# Editing a nanobody against an Aeromonas UPF0033 protein

The target is a UPF0033 domain-containing protein from Aeromonas, possibly just one domain of it. The binder is a 125-residue nanobody, numbered sequentially along its chain.

Target sequence: MERVDLRALRCPEPLIRVKLWLREAATGETRELLLSDPGSRRDIPRYLTRMGHHWETCEESADHLHLRVQVCHKELL

Starting nanobody: QVQLVESGGGSVQAGGSLRLSCAASGYPLILFITGWFRQAPGKEREGVAALDPEEGSTYYADSVKGRFTVSLDNAKNTVYLQMNSLKPEDTALYYCAAVAFPEGGLLDPEYYFYWGQGTQVTVSA

This is the structural model for those sequences.
Amino acid sequence: MERVDLRALRCPEPLIRVKLWLREAATGETRELLLSDPGSRRDIPRYLTRMGHHWETCEESADHLHLRVQVCHKELL
Amino acid sequence: QVQLVESGGGSVQAGGSLRLSCAASGYPLILFITGWFRQAPGKEREGVAALDPEEGSTYYADSVKGRFTVSLDNAKNTVYLQMNSLKPEDTALYYCAAVAFPEGGLLDPEYYFYWGQGTQVTVSA
């Protein structure tokens, strides 16, 4: 499983990187994300939920959020 | 980083049409909600139109609904504002803006992150 460290990036860059990945990813594909920016930690889970992707918290602290993401593209019909 | 450049502004008589362009570099605009905003002298900047390509939806201010159309050409990485039936009150400096995930209303300039420098539209009676 690929782990992507986005902790050095500030909002909105982590979310942009996630969007780029999701556009190329197939349903069922997985990735782990490391986040620190408060805006990104708030926005990325909300965005994933809005688009219908699965995510879960692997680890969380005041400075850090570690997510596991599974791609689930919406049906168009 | 996204850079936005507006073009297509100019002068036209009332009832005329103009098409504004917003060309982007850096990232594809399909990743963003894109908005058009305008500011007349002495007034606050106001939202005109917005496009959310991920939801395939468009939004318009009541004052321009039915006259203006926003669209995206993904191949050219350019958003357009087609302005028809122009009125003197449409006279303003027009800006395009972009945001990856808005925290508020799509016609609220406060929630947009990237901005162009603007193109002037003047509509004479």

The site is mostly helical. One stretch of the target runs from the loop residues Cys11 and Pro12 through Leu15, Ile16, Lys19, Leu20 and Arg23; another carries Asp43, Arg46, Tyr47 and Arg50. All structures and binding outcomes here are computed, not measured.

Each variant is built on and compared with the template, the best design so far. Edited residues always belong to the nanobody.

## A100S/P102A

In CDR3, Ala100 packs against target Leu15 and makes a backbone hydrogen bond to Lys19, while Pro102 has no steady contact. What do serine and alanine do here?

Prediction: Affinity stays about the same, so the template stands. Ser100 keeps the bond but loses Leu15, and Ala102 gains a backbone bond to target Arg50. These changes may offset each other.

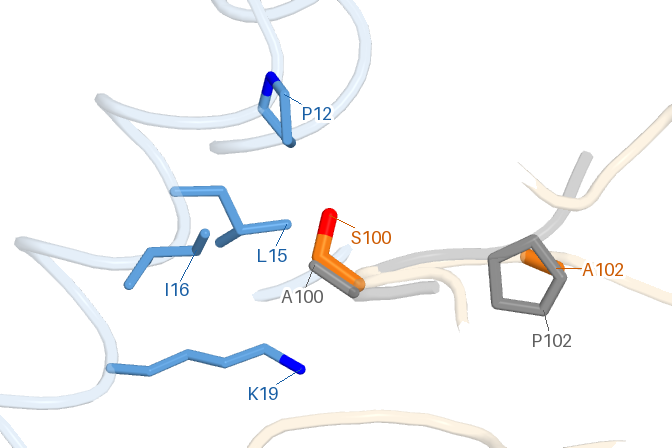
A100S/P102A near target Pro12, Leu15, Ile16 and Lys19, with old side chains gray, new ones orange and target residues blue. Throughout, dashed lines are the polar contacts of just the one model drawn; the discussion ignores those that don't recur across predictions.

## L31I/A100P

Leu31 in CDR1 touches target Lys19, Leu20 and Arg23, and Ala100 touches Leu15. How do isoleucine and proline compare?

Prediction: Affinity increases, and this variant becomes the template. Ile31 keeps leucine's contacts, while Pro100 reaches target Pro12, Leu15 and Ile16 and retains the Lys19 backbone bond. Its compact ring plausibly fills this hydrophobic patch, though neither edit is tested alone.

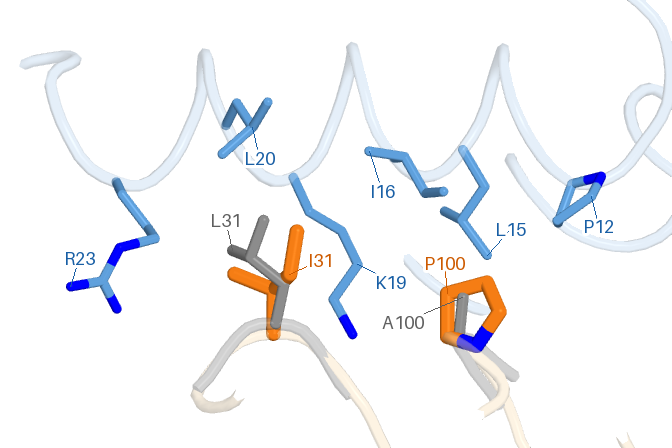
L31I/A100P beside target Pro12, Leu15, Ile16, Lys19, Leu20 and Arg23.

## I31L/F113R

Ile31 lies against target Lys19, Leu20 and Arg23; Phe113 in CDR3 covers Cys11 and Pro12. What follows from restoring leucine and introducing arginine?

Prediction: Affinity decreases. Leu31 misses target Arg23, and Arg113 finds no steady partner. A charged side chain is probably a poor cover for that nonpolar loop.

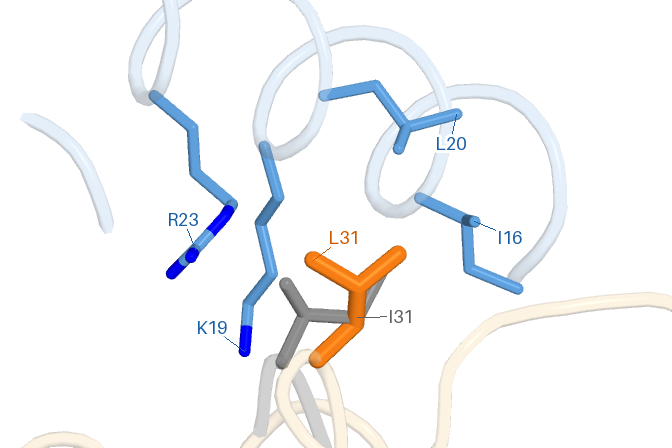
I31L with target Ile16, Lys19, Leu20 and Arg23.

## F32G/Y114A

Phe32 in CDR1 rests on target Ile16, and Tyr114 in CDR3 on Pro12 and Ile16. What happens without both rings?

Prediction: Affinity decreases sharply. Gly32 only grazes target Lys19, Ala114 loses contact, and the nanobody's Tyr27 lets go of Glu13 and Leu20. Removing so much bulk may unsettle CDR1.

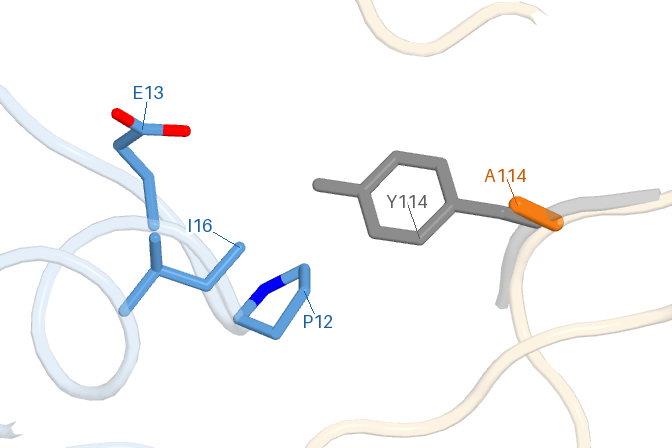
Y114A near target Pro12, Glu13 and Ile16.

## I30V/E103D

Ile30 brushes target Arg23. Glu103 forms a salt bridge with target Arg42 but sits near the like-charged Asp43. Does shortening both matter?

Prediction: Affinity is essentially unchanged, and the template stays. Val30 packs against target Arg23, and Asp103 pairs with Arg46 instead. Both positions appear tolerant of conservative edits.

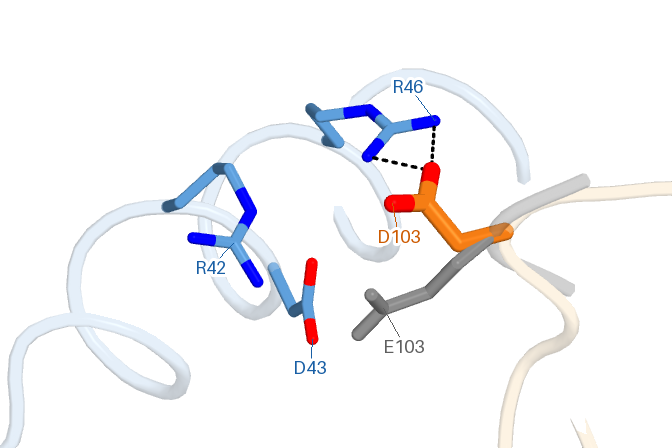
E103D among target Arg42, Asp43 and Arg46.

## P102I/F113Y

Pro102 hardly reaches target Arg50, and Phe113 covers Cys11 and Pro12. What do isoleucine and tyrosine bring?

Prediction: Affinity increases, making this the new template. Ile102 forms a backbone hydrogen bond to target Arg50, Tyr113 keeps Pro12, and the nanobody's Glu103 no longer crowds Asp43. Replacing proline frees a backbone NH and may let the loop settle, but either edit could be responsible.

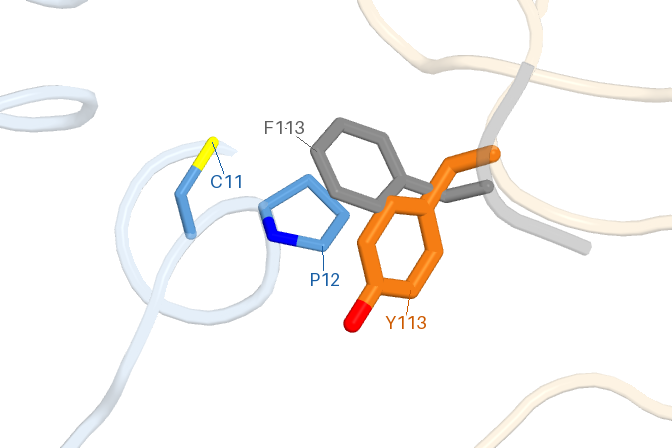
F113Y beside target Cys11 and Pro12.

## I31W/I102V

Ile31 now nestles among target Ile16, Lys19, Leu20 and Arg23, and Ile102 bonds to Arg50. What if the first grows and the second shrinks?

Prediction: A large decrease in affinity follows. Trp31 keeps the Lys19 backbone bond but packs only against Arg23, and Val102 scarcely touches Arg50. Tryptophan may be too bulky to sit against this helix.

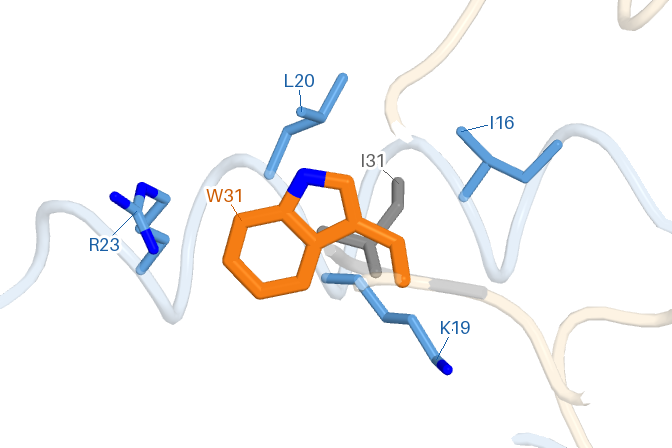
I31W against target Ile16, Lys19, Leu20 and Arg23.

## Y113L/Y114L

Both tyrosines touch target Pro12, and Tyr114 also reaches Ile16. How does a pair of leucines fare?

Prediction: Affinity holds roughly level, leaving the template in place. Leu113 still covers Pro12, while Leu114 has no steady contact. Neither ring seems essential, which hints that losing Phe32 mattered in F32G/Y114A.

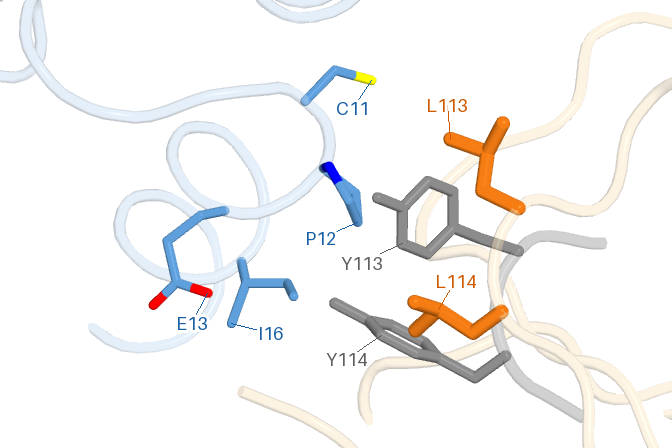
Y113L/Y114L near target Cys11, Pro12, Glu13 and Ile16.

## I31A/P100F

Ile31 and Pro100 together cover the target from Pro12 to Arg23, and both bond to Lys19 through their backbones. What comes of moving bulk from 31 to 100?

Prediction: Affinity decreases greatly, and no reliable binding pose emerges, so there are no contacts to interpret. Alanine may leave a gap, and phenylalanine may overfill proline's space.

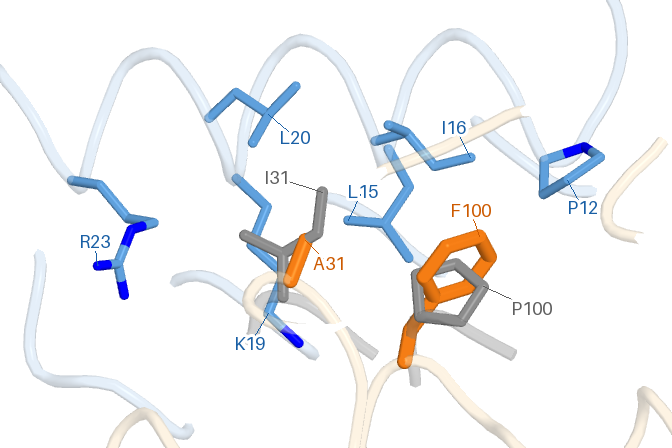
I31A/P100F with target Pro12, Leu15, Ile16, Lys19, Leu20 and Arg23.

## P100N/Y113W

Pro100 sits on target Pro12, Leu15 and Ile16, and Tyr113 on Pro12. What is the effect of an amide and a larger ring?

Prediction: Affinity decreases. Asn100 hydrogen-bonds to the backbone of target Pro12 but stops packing against Pro12 and Ile16. Trp113 adds Cys11, while the nanobody's Glu55 loses its salt bridge to Arg50. The new bond probably cannot repay the lost packing.

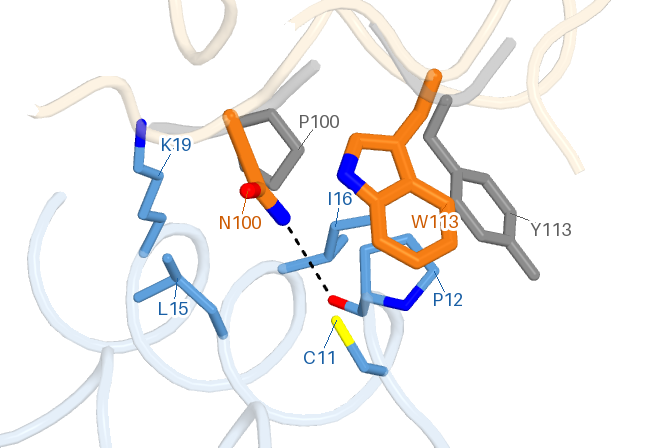
P100N/Y113W near target Cys11, Pro12, Leu15, Ile16 and Lys19.

## P100L/F101E

Next to Pro100 on its hydrophobic patch, Phe101 spans target Leu15, Asp43, Arg46, Tyr47 and Arg50. How do leucine and glutamate perform?

Prediction: Affinity decreases steeply. Leu100 keeps proline's contacts, and Glu101 forms salt bridges with target Lys19 and Arg50, but the ring's broad packing disappears. Burying a charge costs hydration, so even paired charges may replace that ring poorly.

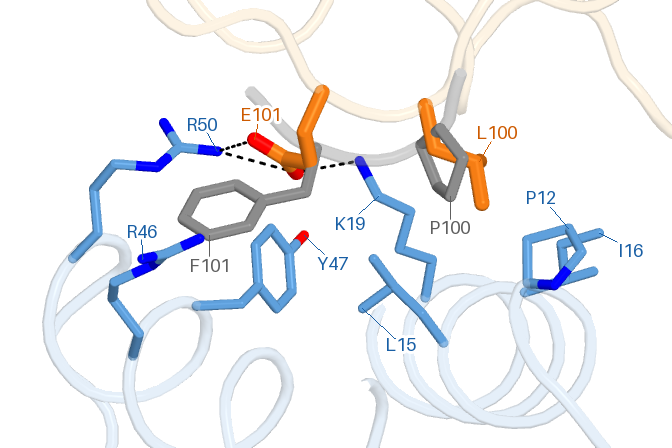
P100L/F101E among target Pro12, Leu15, Ile16, Lys19, Arg46, Tyr47 and Arg50.

## I31L/E55D

Ile31 contacts target Ile16, Lys19, Leu20 and Arg23, and Glu55 in CDR2 pairs with Arg50. What do their close relatives do?

Prediction: There is no clear change in affinity, and the template is kept. Leu31 retains all but Ile16, and Asp55 loses the salt bridge, which appears dispensable. Leucine's tolerance here points toward Arg113 as the trouble in I31L/F113R.

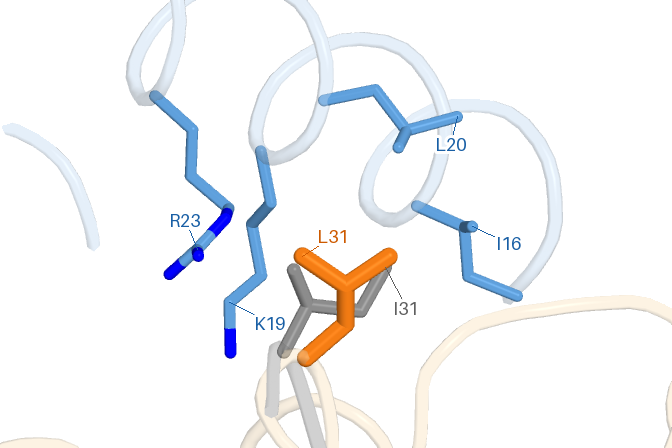
I31L beside target Ile16, Lys19, Leu20 and Arg23.

## I31F/P100I

Ile31 and Pro100 both touch target Ile16 and bond to Lys19. What happens with larger hydrophobic residues at both?

Prediction: Affinity decreases. Both still pack against the helix, but Phe31 loses target Arg23, and both backbone bonds to Lys19 vanish. The extra bulk may hold the loops too far away.

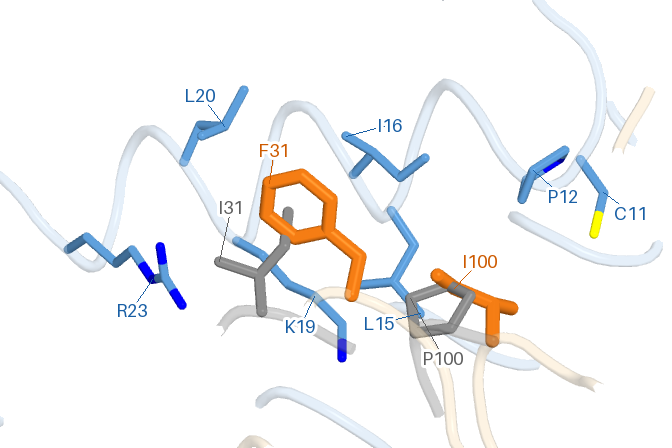
I31F/P100I along the target from Cys11 to Arg23, including Ile16 and Lys19.

## F32Y/Y114M

Phe32 and Tyr114 share target Ile16, and Tyr114 also touches Pro12. How do an added hydroxyl and a flexible chain behave?

Prediction: The result is a decrease in affinity. Tyr32 keeps Ile16, Met114 loses contact, and the nanobody's Tyr27 and Ile31 each shed some packing. Since Leu114 also lost contact without evident cost, the hydroxyl may be disturbing CDR1, though the contacts do not settle this.

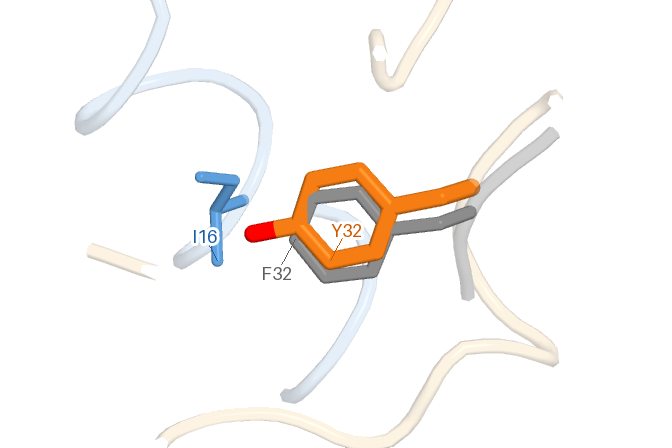
F32Y next to target Ile16.

## Y27K/P100R

Tyr27 in CDR1 hydrogen-bonds to target Glu13 and lies across Ile16 and Leu20; Pro100 covers Pro12, Leu15 and Ile16. What do two positive charges do?

Prediction: Affinity decreases markedly, and the model finds no convincing pose. Both edits probably forfeit nonpolar packing, and Arg100 would sit near the positive target Lys19.

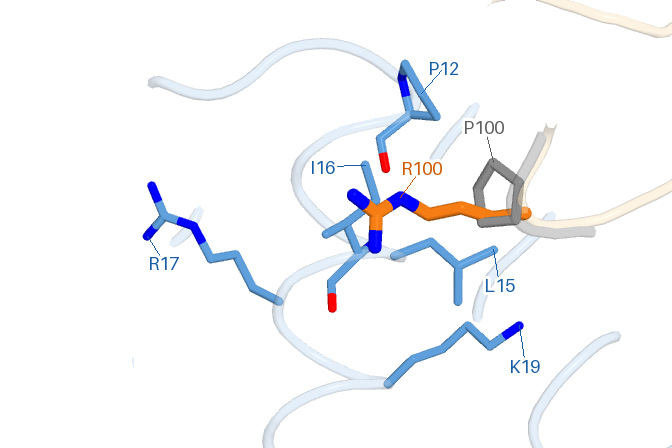
P100R laid onto the template's pose, with target Pro12, Leu15, Ile16, Arg17 and Lys19.

## I33P/Y113R

Ile33 has no steady target contact, while Tyr113 rests on Pro12. What do proline and arginine change?

Prediction: Affinity decreases by a wide margin. Arg113 leaves target Pro12 for a salt bridge with Asp43, and the nanobody's Pro100 loses Leu15. Pro33 makes no steady contact but may distort the backbone supporting CDR1.

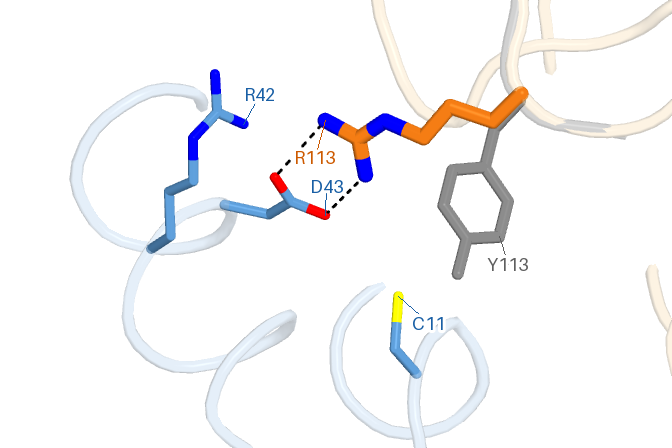
Y113R near target Cys11, Arg42 and Asp43, with the template laid onto the variant's pose.

## The resulting design

The best design carries L31I/A100P/P102I/F113Y. Its predicted affinity is far higher than the starting nanobody's, and its interface is modelled with confidence.

Final sequence: QVQLVESGGGSVQAGGSLRLSCAASGYPLIIFITGWFRQAPGKEREGVAALDPEEGSTYYADSVKGRFTVSLDNAKNTVYLQMNSLKPEDTALYYCAAVPFIEGGLLDPEYYYYWGQGTQVTVSA

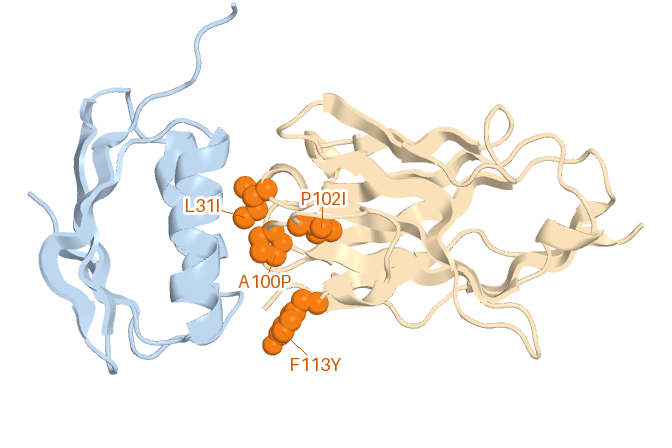
The final complex, with the target pale blue, the nanobody pale orange and side chains that differ from the start as orange spheres.

## What this target wants

The predictions favor close-fitting hydrophobic cover from target Pro12 to Arg23. On the nanobody, that means isoleucine or leucine at 31 and a compact proline at 100, both with backbone bonds to target Lys19, flanked by Tyr27 and Phe32. Phe101 bridges to the helix bearing target Tyr47 and Arg50, supported by Ile102's backbone bond and by Glu54, which pairs with Lys19 and hydrogen-bonds to Tyr47. Position 113 suits tyrosine or leucine over target Pro12, while 30, 55 and 103 accept conservative edits and 114 accepts leucine.

Because edits come in pairs, individual blame remains an inference. Still, the predictions favor avoiding aromatic bulk at 31 and 100, alanine at 31, glycine or tyrosine at 32, proline at 33, and charges at 27, 100, 101 and 113, even where they create a salt bridge.